The binder covered a patch of a protein-tyrosine-phosphatase from Hyphomicrobiaceae formed by two helical stretches and the loops beside one of them. This surface mixed exposed hydrophobic side chains with charged ones, and the binder, an 88-residue minibinder, lay against it mainly through its strands. All structures and outcomes here came from computational prediction, and none was confirmed by experiment.

Target sequence: MTARLKTVLVLCTGNSARSIMAEALINSLGAGQWRAVSAGSKPTGRVNPFALAALKAAGIPPPEMPRSKSWNEFATTGAPPIDLVLTVCDSAANETCPRFHGPARVVHLPFPDPAAVEGSDTIILDAFQTVLADMQRMLPSLLMRQADCPTPR

Starting binder sequence: MRRHGKYVEVRVRLSGDIVLDVLIINGRVAIVRVRFRGRKRPKKLVVFYDPDRDTVEVQLDEGIEPEIVERIAEIVRRVLREYRRLNQ

Predicted starting complex, target first:
């Protein structure tokens, strides 16, 4: 038996806002338990700047090379094994994902889409900060429970 | 110079063709709206400020020319440094 970081793949459709914030948050929490990556079914190709600003304002390190990317990257032959698939938006939970490597156990915890909010930059930023705060409240206990789940033989 | 609730916005003219709206989120991060003369939509970028080193890191999401980004980064560094000084 070897202790290794478990990998969570955070999914949302665009991989630009919620999944980016959740990825960064989980990596800031996982002192030796989890590493997070993120992807989307229909990636926008661009990370939302409000996601990066909200992370930094909260003292959470943003990804060094933030990238909106396809979930197909995690189904390629050389892709790392996935222990947990975390869907953070309802549309991703209803989509048929590729076959990922590893156990790839699916858990769904949806959050509102802050990128759908219209208004001034301050209104949009407040929406991102609110979703991030909800993630900070909810994700640590979820990940703790999933880390304690029995693994297959 | 303008307050938007808990945020401060500063407008800076970079050149005759370029105006910046710097939304200061706190003393470590700003969102910059870059307005180009003759363009309908401003471009946005995020600037991170390290007060211990007095340095900035720019996150580029919208393809602004690197020379312009460098000039924006220096202006925002001074803006955030001054903001922090006035709010101590």
């Amino acid at each position: 038996m070897t202790a290794r970081l478990k990998t969570v793949l955070v999914l949302c459709t665009g991989n630009s806002a919620r999944s980016i914030m959740a990825e960064a948050l989980i990596n800031s929490l996982g002192a030796g338990q989890w590493r997070a990556v993120s992807a989307g079914s229909k990636p926008t190709g661009r990370v939302n700047p409000f996601a990066l600003a909200a992370l930094k304002a909260a003292g959470i390190p943003p990804p060094e090379m933030p990238r909106s990317k396809s979930w197909n990257e995690f189904a390629t032959t050389g892709a790392p094994p996935i222990d947990l698939v975390l869907t953070v938006c309802d549309s991703a939970a209803n989509e048929t994902c590729p076959r990922f490597h590893g156990p790839a156990r699916v858990v769904h915890l949806p959050f509102p889409d802050p990128a759908a909010v219209e208004g001034s930059d301050t209104i949009i930023l407040d929406a991102f900060q609110t979703v991030l705060a909800d993630m900070q409240r909810m994700l640590p206990s979820l990940l703790m429970r999933q880390a304690d789940c029995p693994t297959p033989r | 110079m303008r307050r938007h609730g808990k945020y401060v916005e500063v407008r800076v003219r970079l050149s005759g063709d370029i105006v910046l709206d710097v939304l200061i989120i706190n003393g470590r991060v700003a969102i910059v709206r870059v307005r180009f003369r003759g363009r309908k939509r401003p471009k946005k970028l995020v600037v991170f400020y390290d007060p211990d080193r007095d340095t900035v890191e720019v996150q580029l999401d919208e393809g602004i020319e690197p020379e312009i980004v460098e000039r924006i980064a220096e202006i925002v560094r001074r803006v955030l440094r001054e903001y922090r000084r006035l709010n101590q």

The K43R, L60M, V76A variant was built from the starting design and was predicted to be much the stronger binder. In the sixth strand, Leu60 had made no steady contact, whereas Met60 packed against the target's Arg46, Val47, Pro49 and Leu52. Arg43 brought a like charge near target Arg46, which lost its salt bridge to the binder's Glu62, and helix position 76 stayed off the interface. The reach of the flexible methionine was a plausible source of the gain, though it was not tested alone. This variant became the running best.

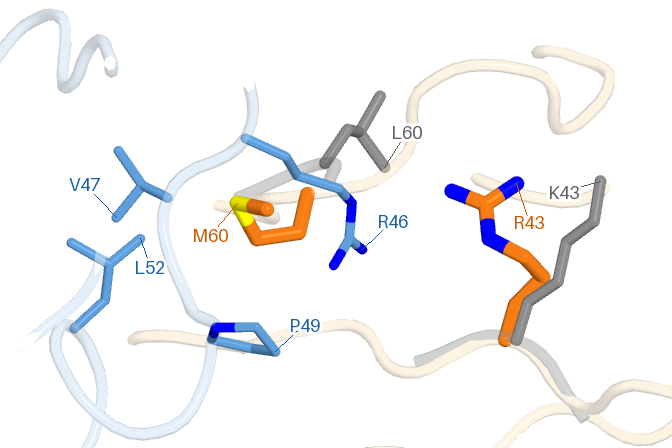
L60M and K43R near target Arg46, Val47, Pro49 and Leu52, with old side chains in gray, new ones in orange and target residues in blue. Only one of the repeated predictions is pictured each time, with dashes for its possible hydrogen bonds; the description keeps to bonds found in a majority of the models.

For the binder in complex with the target, R28L with I31A was predicted to be strongly affinity-reducing, and the pair was dropped. Arg28, in a loop, had only grazed target Lys56, but Ile31, in the fourth strand, had rested on target Phe50 and Ala53. The variant could not be placed reliably, perhaps because alanine left that hydrophobic patch uncovered.

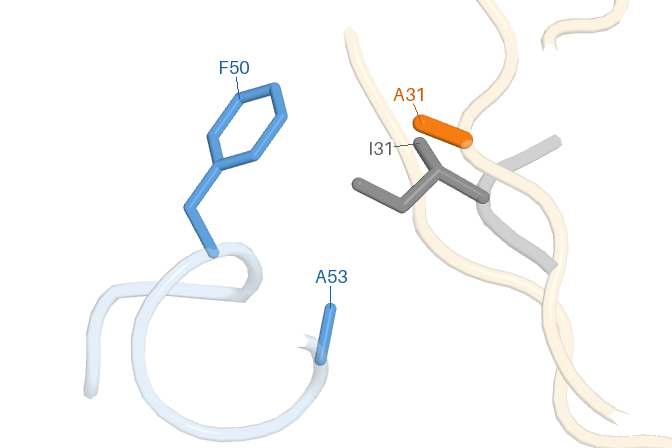
I31A beside target Phe50 and Ala53.

The predicted affinity of the H4N, V29I, F48I variant came out far behind the running best, which stood. The binder's His4 had packed against target Thr122, Val29 against Ala53, Lys56 and Ala57, and Phe48 against Lys56 and Pro62. With all three changed, no dependable complex emerged. A bulkier residue at 29 or the missing ring at 48 could have spoiled the fit, but the effects were inseparable.

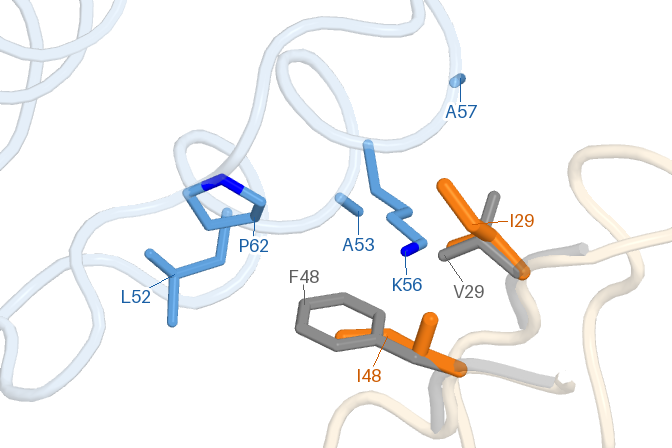
V29I and F48I, laid onto the earlier design's pose, with target Leu52, Ala53, Lys56, Ala57 and Pro62.

Following K44H and Q59Y, predicted affinity increased, and the variant became the running best. In the fifth strand, His44 kept the lysine's packing on target Phe50 and replaced its salt bridge to target Asp121 with a hydrogen bond. In the sixth, Gln59 had just brushed target Leu52, while Tyr59 lay against both Leu52 and Pro66. The binder's Ile31 also gained target Pro49, although His4 and Leu23 slipped off target Thr122. Both new rings seemed suited to their nonpolar neighbours, and either could have helped.

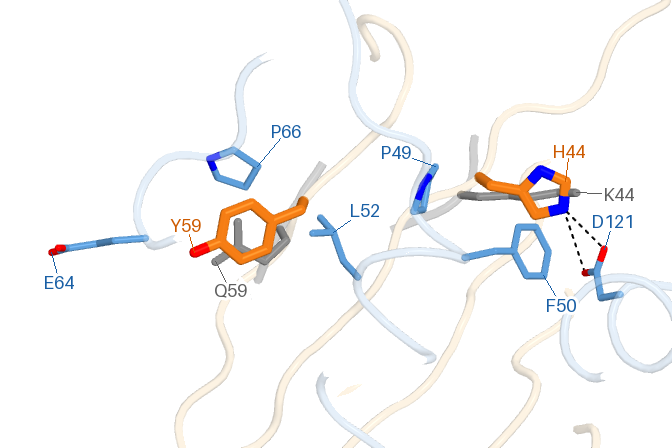
K44H and Q59Y with target Pro49, Phe50, Leu52, Glu64, Pro66 and Asp121.

The N26F, L45Q variant was predicted to associate far less readily than the running best and was set aside. Phe26, in the third strand, packed on target Ala57, which asparagine had hardly reached, while Gln45 gave up the leucine's faint contact with target Pro49. Elsewhere, the binder's His44 lost its hydrogen bond to Asp121, and its Val29 and Val46 came away from target Ala53 and Leu52, respectively. The new contact may have come at the price of shifting the sheet.

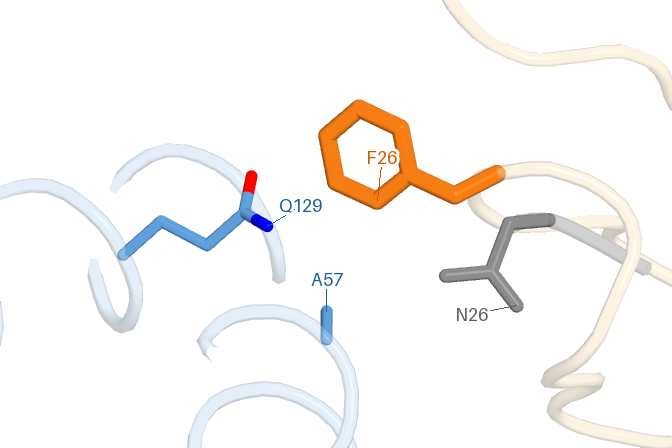
N26F with target Ala57 and Gln129.

The binder was next modified through L23I and R33F, and its predicted affinity fell sharply, so neither edit was kept. Leu23, in the third strand, had packed against target Asp121, and Arg33, in the fourth, had formed a salt bridge with it. The variant had no trustworthy pose. Phenylalanine could offer the carboxylate neither charge nor hydrogen bonds, a likely cost, though isoleucine's different branching may also have mattered.

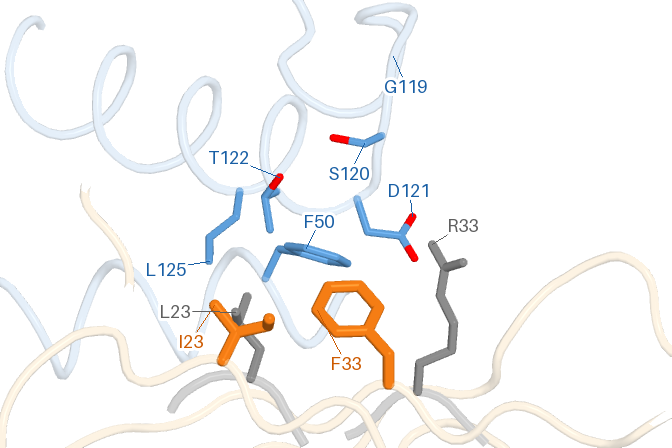
R33F and L23I with target Phe50, Gly119, Ser120, Asp121, Thr122 and Leu125.

The V29A, R41L, F48Y variant, built from the running best, was predicted to be much the weaker binder and was discarded. Ala29 still met target Lys56 but no longer reached Ala53, and the binder's Ile31 lost target Pro49. Tyr48 kept the phenylalanine's packing on target Leu52, Lys56 and Pro62 and added a hydrogen bond to the Leu52 backbone. Loop position 41 made no steady contact either way. The added bond apparently could not make up for the other changes.

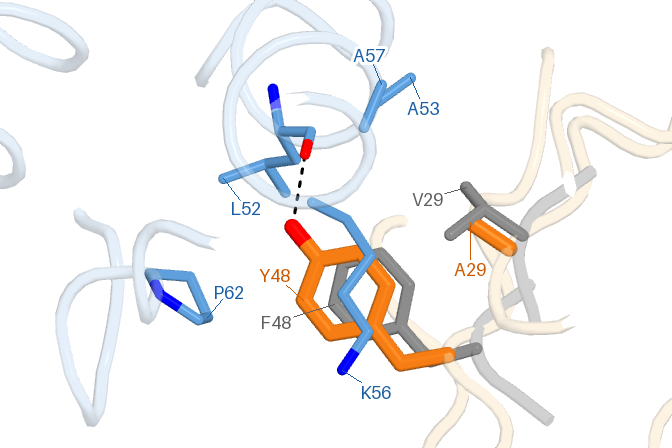
F48Y and V29A with target Leu52, Ala53, Lys56, Ala57 and Pro62.

In the modelled complex, F48Y with Y59D was an affinity-reducing change, and it was not carried forward. This time Tyr48 packed only on target Lys56, without the backbone hydrogen bond. Asp59 scarcely met target Leu52 and lost Pro66, as might be expected of a short, charged side chain facing a nonpolar surface. Both variants containing Tyr48 had fared worse, though neither isolated it.

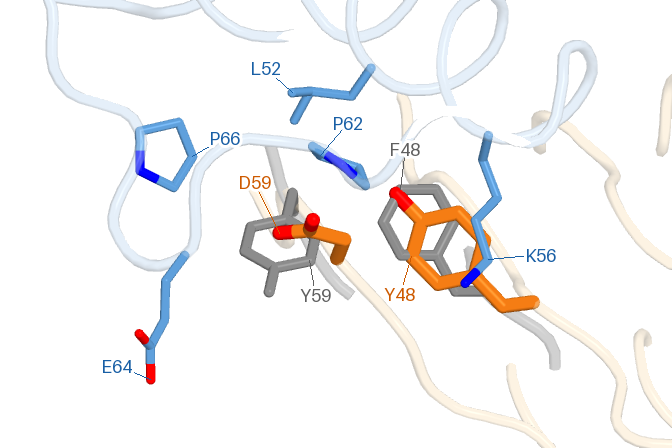
F48Y and Y59D with target Leu52, Lys56, Pro62, Glu64 and Pro66.

The computed affinity of the Y59L, M60L variant came out about even with the running best, which was retained. Leu59 packed on target Lys56 instead of Leu52 and Pro66. Met60 had by now been only skimming target Val47 and Pro49, and Leu60 settled against Pro49 and Leu52. The leucines seemed to offer alternative hydrophobic coverage, suggesting that neither tyrosine nor methionine was indispensable here.

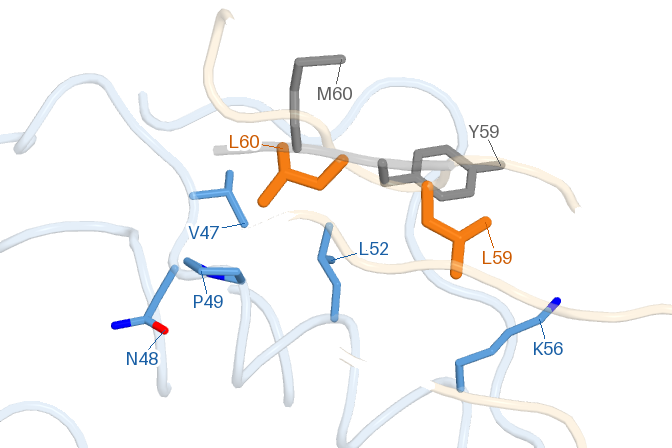
M60L and Y59L, with the old binder laid onto the new pose, beside target Val47, Asn48, Pro49, Leu52 and Lys56.

With the running best as reference, predicted affinity decreased following R11E and H44R, and both were dropped. Position 11, in the second strand, had no steady contact before or after. Arg44 kept the packing on target Phe50 and turned the histidine's hydrogen bond to Asp121 into a salt bridge, while the binder's Ile31 lost target Pro49. Ile31 had also lacked that contact with Lys44, so the compact histidine may have allowed closer seating than either long, charged residue.

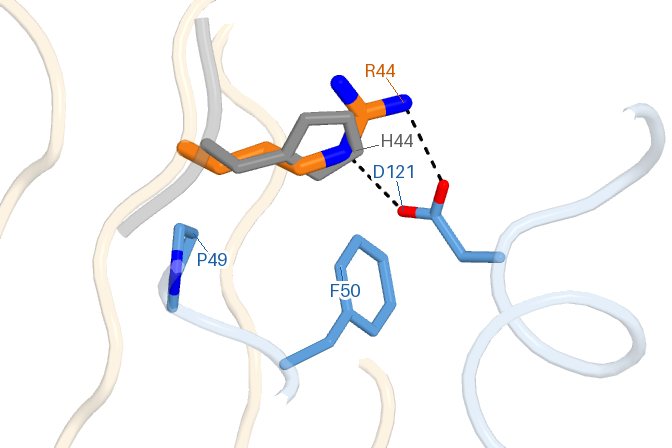
H44R with target Pro49, Phe50 and Asp121.

The I31V, Y59Q variant was expected to associate less readily than the running best, which again stood. Val31, one carbon smaller than isoleucine, held target Phe50 but lost Pro49 and Ala53. Gln59 made only glancing contact with target Leu52, Glu64 and Pro66. Both edits thinned the packing, and the result agreed with the earlier decline when position 31 was shortened.

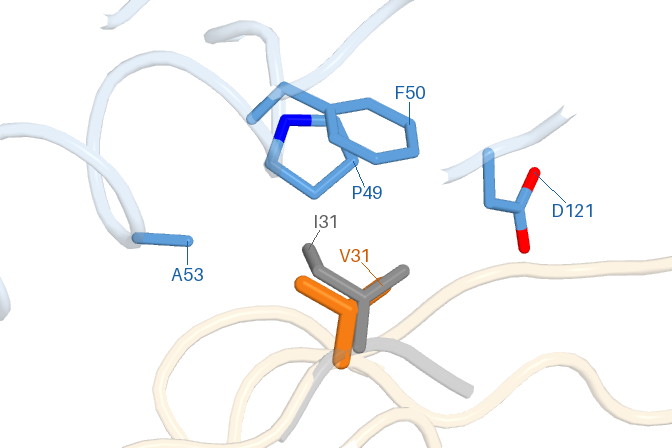
I31V with target Pro49, Phe50, Ala53 and Asp121.

Through H4V and V46A, the binder's predicted affinity rose, and this variant became the running best. In the first strand, Val4 packed on target Thr122, which His4 had been barely reaching, and the binder's Leu23 regained Thr122 too. In the fifth strand, Ala46 kept only target Pro49, whereas valine had also met Leu52 and Ala53. Better packing on the threonine or relief of crowding at 46 could have been responsible, but the pairing left this open.

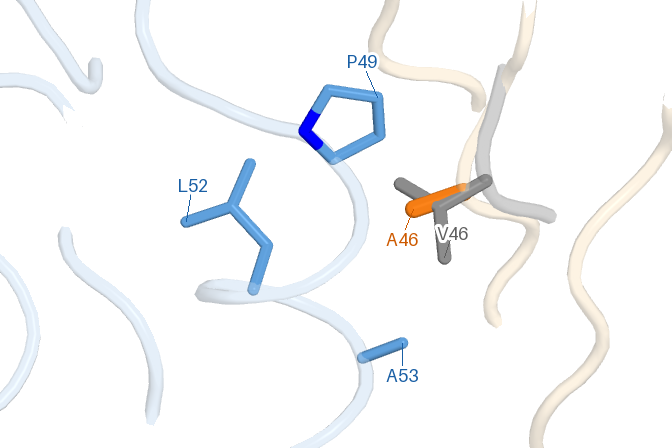
V46A with target Pro49, Leu52 and Ala53.

The R33E, A46E, E62Q variant was made from this running best, was predicted to be a far weaker binder, and was abandoned. No reliable pose was found. Glu33 put a negative charge where arginine had paired with target Asp121, and Glu46 put another where alanine had rested on target Pro49. Repulsion and a buried charge were both plausible penalties. Gln62 replaced a loop glutamate that had packed on target Arg46, with unknown effect.

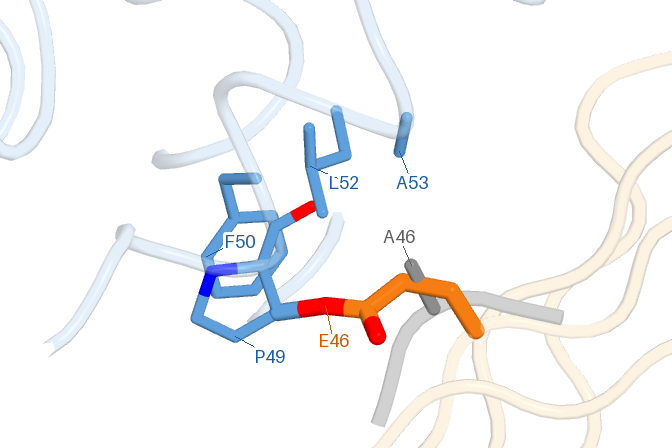
A46E with target Pro49, Phe50, Leu52 and Ala53.

For the complex, R13E, R28E and A73G together were predicted to be roughly affinity-neutral and were not adopted. These strand, loop and helix positions made no steady target contact before or after. Elsewhere, the binder's Glu9 came near the like-charged target Asp121, and its Asp61 traded a backbone hydrogen bond to target Arg46 and packing on Pro49 for a salt bridge to Arg46, with little net effect.

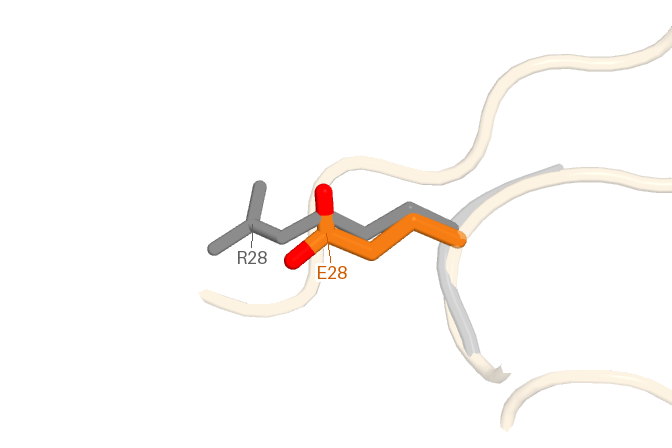
R28E, with no target residue close enough to be drawn.

Set against the running best, the modelled affinity of the R11E, R28E variant came out about even, so nothing was carried forward. Neither position held a target contact with either charge. This tolerance suggested that H44R, more than R11E, had caused the decline when those edits were paired, although the background had since changed.

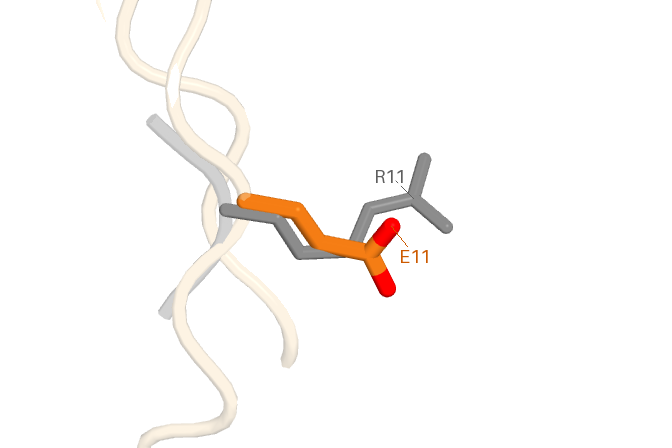
R11E, with no target residue near enough to appear.

Following V4I and K6P, predicted affinity was roughly maintained, and the running best stayed in place. Ile4 packed on target Thr122 as valine had, and Pro6, in a loop, gave up the lysine's marginal contacts with target Asp126 and Gln129. Either branched hydrophobic residue appeared to suit position 4.

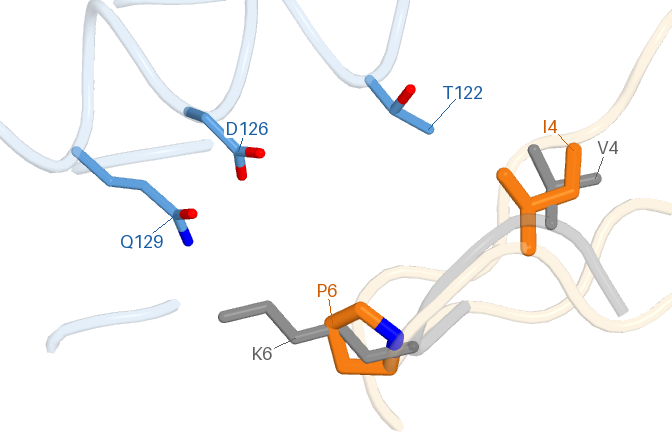
V4I and K6P with target Thr122, Asp126 and Gln129.

The best design overall was therefore the H4V, V46A variant, which also carried K43R, K44H, Q59Y, L60M and V76A. It had a confidently modelled interface and was predicted to bind far better than the starting design.

Final binder sequence: MRRVGKYVEVRVRLSGDIVLDVLIINGRVAIVRVRFRGRKRPRHLAVFYDPDRDTVEVYMDEGIEPEIVERIAEIARRVLREYRRLNQ

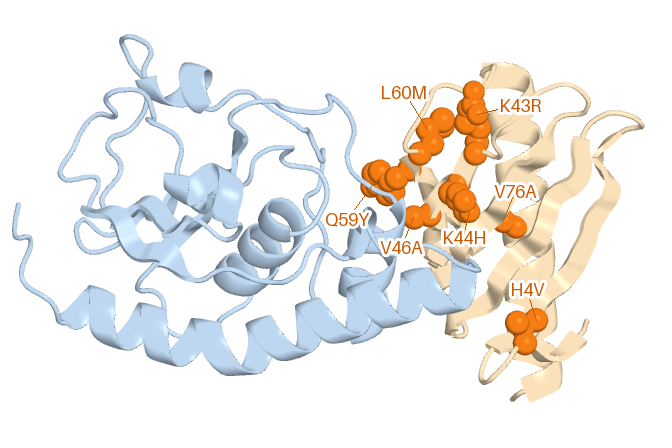
The whole final complex, with the target in pale blue, the binder in pale orange and side chains that differ from the start as orange spheres.

Though drawn from combined edits, the predictions favored close hydrophobic coverage of the target helix bearing Pro49, Phe50, Leu52, Ala53 and Lys56. On the binder, that meant valine at 29, isoleucine at 31, a small nonpolar residue at 46, phenylalanine at 48, and hydrophobic side chains at 59 and 60, either tyrosine with methionine or two leucines. At target Asp121, they favored the binder's Arg33 for a salt bridge and His44 for a hydrogen bond combined with packing on Phe50. Target Thr122 was best served by valine or isoleucine at 4 alongside Leu23. The unedited Tyr7 hydrogen-bonded to target Asp126 and Gln129 and, with Ile25, covered Leu125, while the binder's Asp61 and Glu62 met target Arg46.

The predictions disfavored variants that shortened 31, resized 29, replaced Phe48 or Arg33, or placed an acid at 46, a short polar residue at 59 or arginine at 44. Charge reversals at 11, 13 and 28 made little predicted difference, and a new hydrogen bond or salt bridge did not rescue variants that lost packing on the target's Pro49 helix.